Client: A tyrosine in one loop of the target, a DNA alkylation repair protein from Bacillales, lies against a cluster of hydrophobic side chains on my minibinder.

The target is: MRKSKAPITQCPHCNSSEGYYIKEQVSGTVHYRTNFDGSEADNTEVYDYLKHRSGKLAFCINCNKKIFKVEELT

The starting binder is: GKLSFILYNLSDSVFSAKLLKKLISIAIEVYLSGIKSKVVDVKDDDGNKVRVAFYRRKKPGRVIFVQFDKNGKIISAYAVQFIEEN

Predicted starting complex, target first:
């Protein structure tokens, strides 16, 4: 089971309680599909074939500063 | 069970906390409804229209939402990774 509970309840920099995010590196080629009339085709799998590499730091949703390490999730 | 998630930022750009909160709520709705994709027009903090596409994944149970420019280039992208307990 993936751990998701942060070691803090608010950002130490801006006091926001909005939460955190983790940066994830994404690499590979996106094959964005467009219909001949210019409308968007089915792109529901656009991210399925890319390589994803999760970072080790968590960032504040409000101020975007780093606030704790992913290893501190419980 | 209880539904939890982890938010991932997949790009170098960020949405404001206010806009992101709204988009996360839509991602949860997309996940729970089972639809494959959804496109919405929302307004950012300055009142500018932002078009955001949501893509639902069963494996590994996440919803990705993306802002494209007119040429199909990704401006901003996030993933909401859902975690189920028991």

Consultant: That is target Tyr47. The binder's first strand also pairs with the target strand carrying Ile22 and Glu24. All structures and outcomes here are computed predictions, with nothing measured at the bench. Each step changes the binder and is compared with the reference, the best design so far.

Client: Does changing isoleucine 6 to tryptophan and glycine 72 to methionine gain or lose affinity?

Consultant: It loses a great deal of predicted affinity. Binder Ile6 rests against target Arg2, Ser4 and Ile22, while binder Gly72 grazes target Tyr32. The variant cannot be placed reliably, so its contacts are unknown. Added bulk at either position may be responsible.

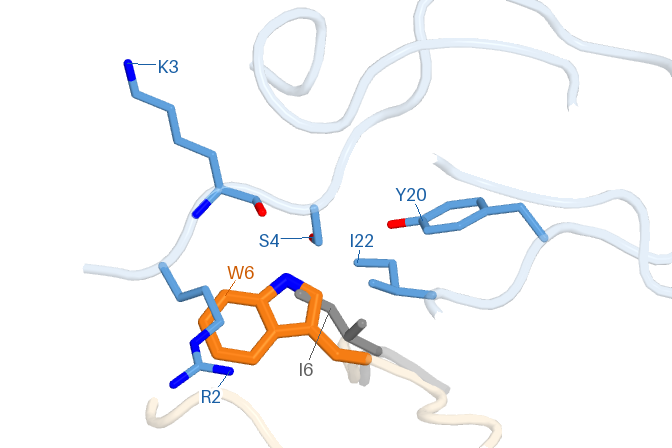
Isoleucine 6 to tryptophan, overlaid on the earlier pose near target Arg2, Ser4 and Ile22, with the old side chain gray, the new orange and the target blue. Dashes in these pictures mark polar contacts in a single prediction; the description keeps to bonds found in a majority of the models.

Client: What is your verdict on arginine 57 to glutamine with arginine 62 to valine: help, hindrance or neither?

Consultant: A large predicted hindrance. These arginines form salt bridges with target Asp48 and Glu24 respectively, which neutral replacements cannot do. That may explain the decline, but the variant has no dependable modelled arrangement.

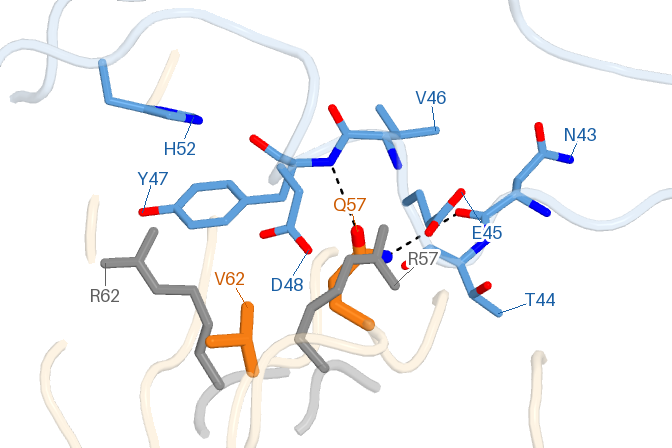
Arginine 57 to glutamine and arginine 62 to valine, with target Tyr47, Asp48 and His52.

Client: Is a variant with tyrosine 8 to tryptophan and arginine 62 to phenylalanine the better binder?

Consultant: No, it is predicted far worse. Binder Tyr8 lies against target Ile22 and Glu24, and phenylalanine cannot replace the arginine's salt bridge to that glutamate. The new contacts are uncertain, though losing binder Arg62 is now a recurring suspect.

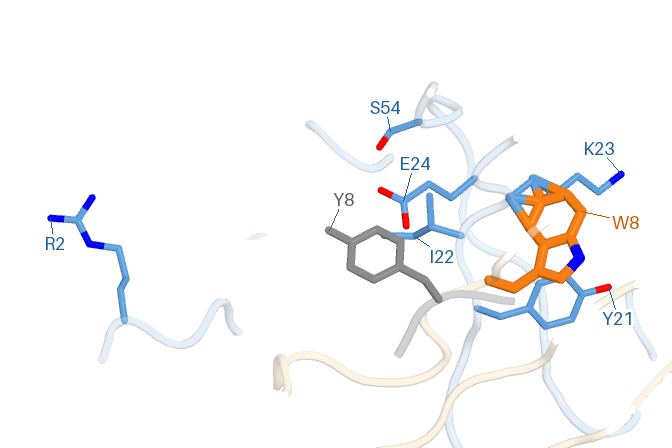
Tyrosine 8 to tryptophan, with target Ile22, Glu24 and Ser54.

Client: If we change isoleucine 28 to lysine and arginine 57 to glutamine, should the binder improve?

Consultant: Yes, improvement is expected, and this becomes the reference. Binder Gln57 hydrogen-bonds to target Asp48 in place of the salt bridge, and binder Lys58 gains a backbone hydrogen bond to the same aspartate. Binder Arg62 now bonds to target His52 and escapes the like charge of target Arg2. Position 28 makes no lasting contact either way, but the credit cannot be divided.

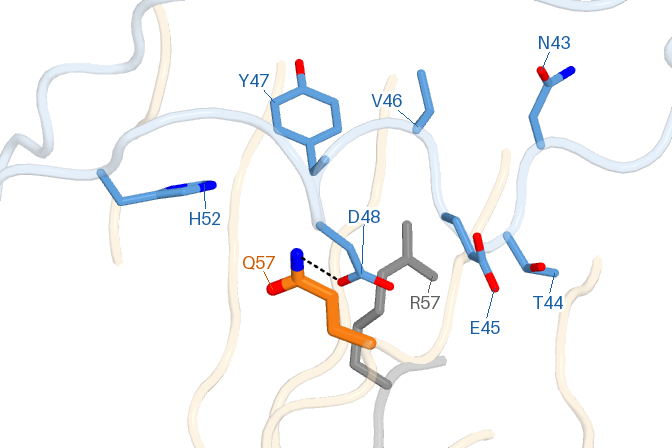
Arginine 57 to glutamine, with target Tyr47, Asp48 and His52.

Client: Is affinity gained or lost with alanine 53 to arginine and phenylalanine 68 to glutamate?

Consultant: Gained, in the prediction, and both carry forward. Where the alanine only brushes target Glu40, the arginine reaches it for a salt bridge, although binder Tyr55 loses its hydrogen bond there. Binder position 68 trades packing against target Tyr32 for a hydrogen bond to target Tyr47. Binder Lys58 also engages target Glu45 and Tyr49. This acidic, tyrosine-rich surface seems to suit polar partners.

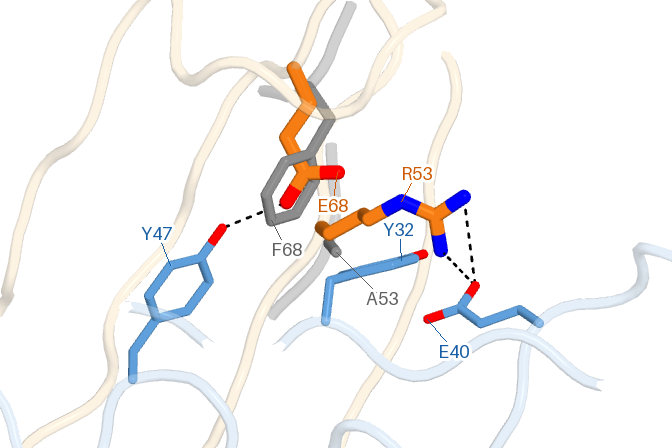
Phenylalanine 68 to glutamate and alanine 53 to arginine, with target Tyr32, Glu40 and Tyr47.

Client: Do alanine 17 to phenylalanine and leucine 20 to phenylalanine help or hinder?

Consultant: They greatly hinder predicted binding. In the binder's helix, Ala17 nestles against target Glu18, Ile61 and Asn62, whereas the phenylalanine keeps only Glu18. Binder Phe20 meets target Ile61 more fully than the leucine, but binder Glu68 loses its bond to target Tyr47. The rings may push the binder out of position.

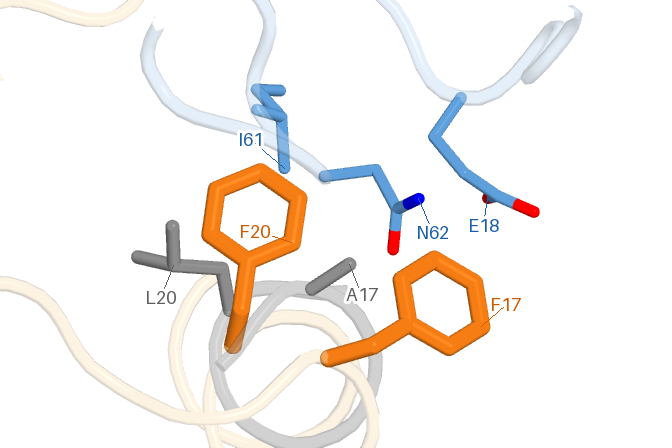
Alanine 17 and leucine 20 to phenylalanine, with target Glu18, Ile61 and Asn62.

Client: Do asparagine 9 to leucine, serine 37 to threonine and valine 39 to threonine make a better binder?

Consultant: Yes, predicted better, so all three join the reference. Binder Leu9 keeps the backbone hydrogen bonds to target Ile22 and Glu24, and may offer target Tyr21 a more hydrophobic neighbour. Binder Thr37 settles against target Thr44, which the serine hardly reaches, while binder Tyr55 leaves target Asn43 and Thr44. Position 39 has no consistent contact. No single change can claim the gain.

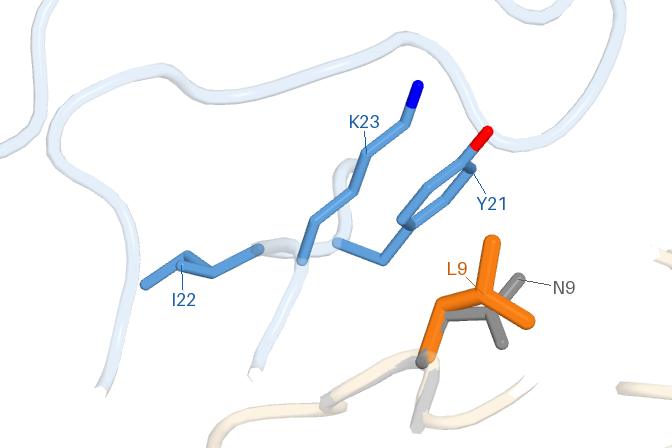
Asparagine 9 to leucine, with target Tyr21, Ile22 and Lys23.

Client: Should we expect improvement from leucine 9 to asparagine, lysine 58 to glutamate and arginine 62 to alanine?

Consultant: No, expect a decline. Strand pairing survives at position 9, but binder Glu58 replaces a salt bridge to target Glu45 with a like charge near both Glu45 and Asp48. Binder Ala62 gives up target Glu24 and His52. Poorer charge matching is the likely cause.

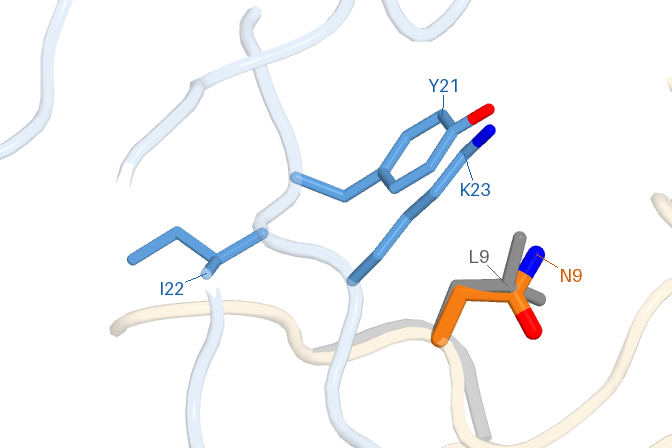
Leucine 9 to asparagine, with target Tyr21, Ile22 and Lys23.

Client: Do phenylalanine 5 to asparagine, isoleucine 6 to leucine and glutamate 85 to glutamine raise or lower affinity?

Consultant: Neither; modelled affinity is about the same, and the reference stays. Binder Leu6 keeps target Ser4 and exchanges target Arg2 for Tyr20. Binder positions 5 and 85 only skim the target before and after, which may explain their tolerance.

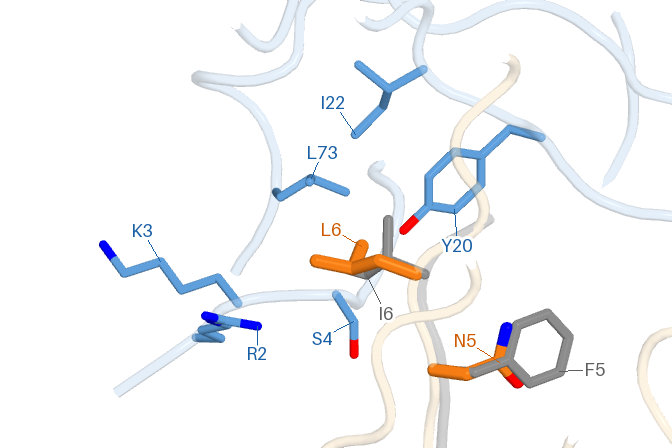
Isoleucine 6 to leucine and phenylalanine 5 to asparagine, with target Arg2, Ser4 and Tyr20.

Client: What is the verdict on leucine 10 to methionine, threonine 37 to arginine and glutamine 57 to serine?

Consultant: A large computed hindrance. Binder Met10 keeps target Val26 but loses Glu24, and binder Arg37 makes only glancing contacts where the threonine fits against target Thr44. Binder Ser57 bonds to target Asp48, which the glutamine now scarcely meets. Binder Arg62, however, loses its bond to target His52 and approaches target Arg2. Looser packing and repulsion could both contribute.

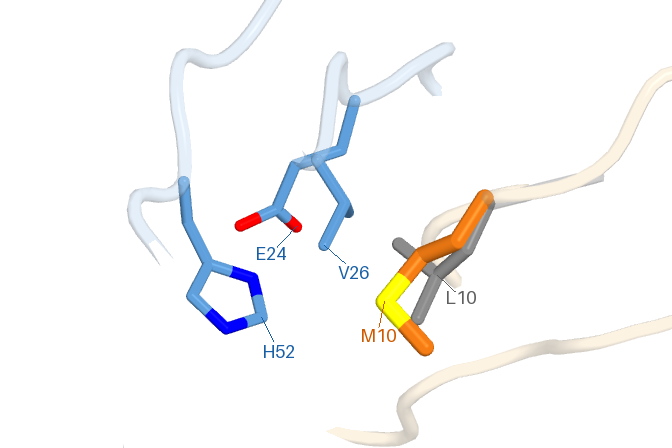
Leucine 10 to methionine, with target Glu24, Val26 and His52.

Client: Is the binder better with lysine 36 to phenylalanine and isoleucine 74 to methionine?

Consultant: No, predicted comparable, so neither is kept. Binder position 36 still leans on target Thr44, and position 74 on target Tyr47. The replacements apparently supply similar nonpolar surface.

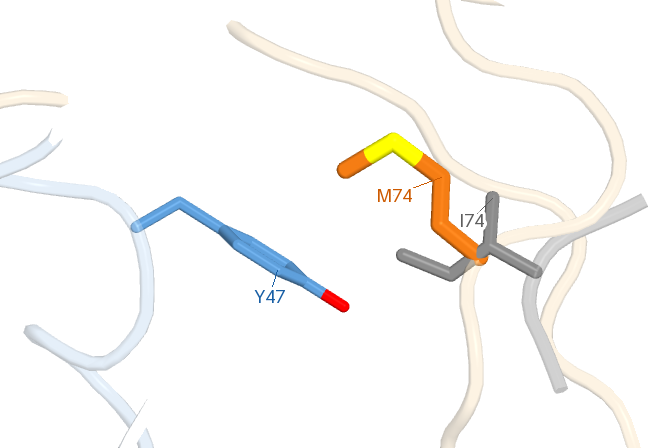
Isoleucine 74 to methionine, with target Tyr47.

Client: Would tyrosine 8 to arginine, glutamine 57 to serine and isoleucine 74 to proline bring improvement?

Consultant: No, expect a steep decline. Binder Arg8 gains a salt bridge to target Glu24 and a hydrogen bond to Ser54, but abandons Ile22. Binder Ser57 again bonds to target Asp48. Target Tyr47 gains contact with binder Ile64, yet hardly meets the proline and loses its bond to binder Glu68. The losses seem to outweigh the new polar contacts.

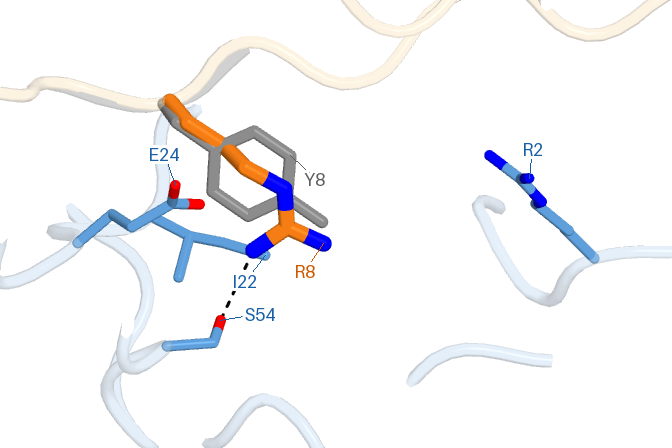
Tyrosine 8 to arginine, with target Ile22, Glu24 and Ser54.

Client: Does affinity rise or fall with phenylalanine 5 to tyrosine, leucine 9 to glutamine and phenylalanine 15 to methionine?

Consultant: Neither; predicted affinity holds, as does the reference. Binder Gln9 preserves the strand pairing and adds a hydrogen bond to target Tyr21, so this position apparently need not be hydrophobic. Binder position 5 stays marginal, and position 15 has no regular partner.

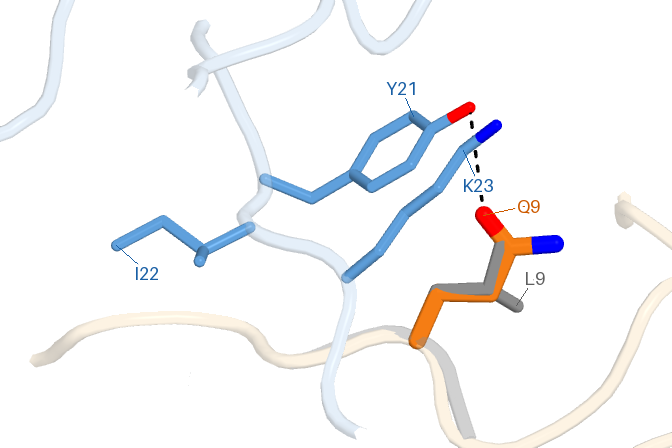
Leucine 9 to glutamine, with target Tyr21, Ile22 and Lys23.

Client: Are phenylalanine 5 to tryptophan and alanine 17 to aspartate a help or a hindrance?

Consultant: A predicted hindrance. Binder Trp5 loses a faint contact with target Ser4. Binder Asp17 reaches target Ile61 but puts a negative charge beside target Glu18, where the alanine is neutral. Repulsion is a plausible reason.

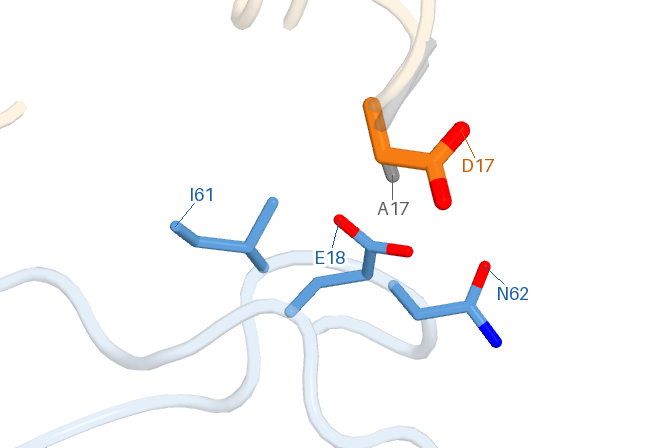
Alanine 17 to aspartate, with target Glu18, Ile61 and Asn62.

Client: Does tyrosine 8 to tryptophan with isoleucine 74 to aspartate give the better binder?

Consultant: No, predicted worse. Binder Trp8 keeps the tyrosine's packing and adds hydrogen bonds to target Glu24 and Ser54. But binder Asp74 leaves target Tyr47, and binder Arg53 and Glu68 lose their bonds to target Tyr32 and Tyr47 respectively. I suspect the aspartate, a poor partner for an aromatic ring, though it is not tested alone.

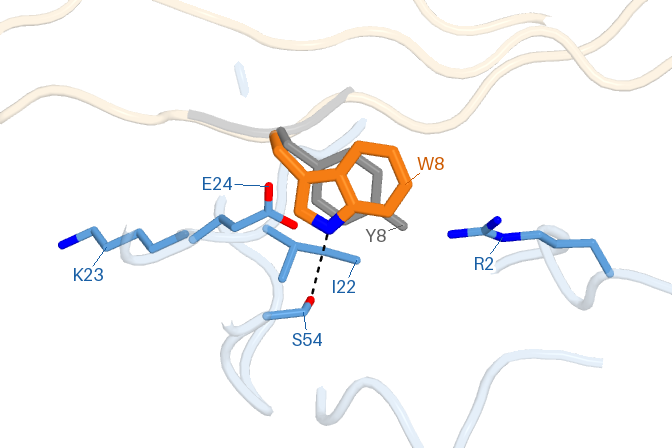
Tyrosine 8 to tryptophan, with target Arg2, Ile22, Glu24 and Ser54.

Client: If we change leucine 9 to asparagine, arginine 53 to alanine and glutamine 57 to serine, should binding improve?

Consultant: No, expect a large decline. Binder Asn9 retains the leucine's contacts and binder Ser57 bonds to target Asp48, but the alanine forfeits the salt bridge to target Glu40 and the hydrogen bond to target Tyr32. That loss probably matters, although every variant with binder Ser57 fares badly.

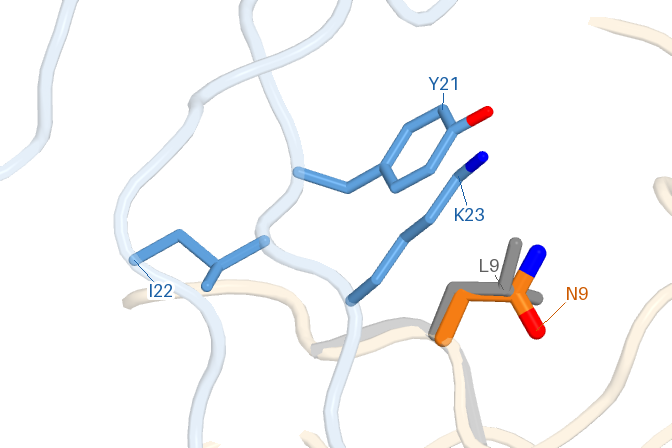
Leucine 9 to asparagine, with target Tyr21, Ile22 and Lys23.

Client: Which design is best overall?

Consultant: The reference from the seventh step, predicted far better than the start, with a confidently modelled interface. It carries Leu9, Lys28, Thr37, Thr39, Arg53, Gln57 and Glu68.

Its sequence is: GKLSFILYLLSDSVFSAKLLKKLISIAKEVYLSGIKTKTVDVKDDDGNKVRVRFYRQKKPGRVIFVQEDKNGKIISAYAVQFIEEN

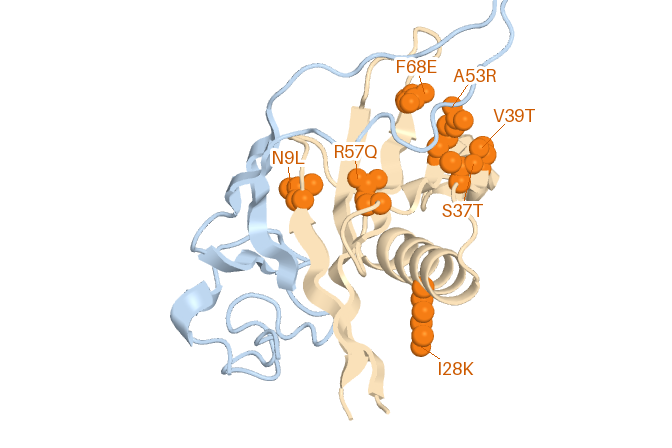
The final complex, with the target pale blue, the binder pale orange and side chains differing from the start as orange spheres.

Client: What does this target want from a binder?

Consultant: The predictions favor a strand whose positions 7 and 9 pair with the backbone of target Ile22 and Glu24. Alongside it, they favor isoleucine or leucine at binder position 6, tyrosine at 8, leucine or glutamine at 9, and leucine at 10. They favor positive side chains at binder positions 53, 58 and 62, facing target Glu40, Glu45 and Glu24 respectively. Target Tyr47 appears best served by a hydrogen bond from binder Glu68 and hydrophobic cover from binder Val66 and isoleucine or methionine at 74.

Because the changes come in groups, these preferences are inferences. The predictions argue against bulky rings at binder positions 17 and 20, acids at 17 or 58, serine at 57, and proline or aspartate at 74. They also suggest that a new hydrogen bond is a poor trade for disturbing the contacts around target Tyr47.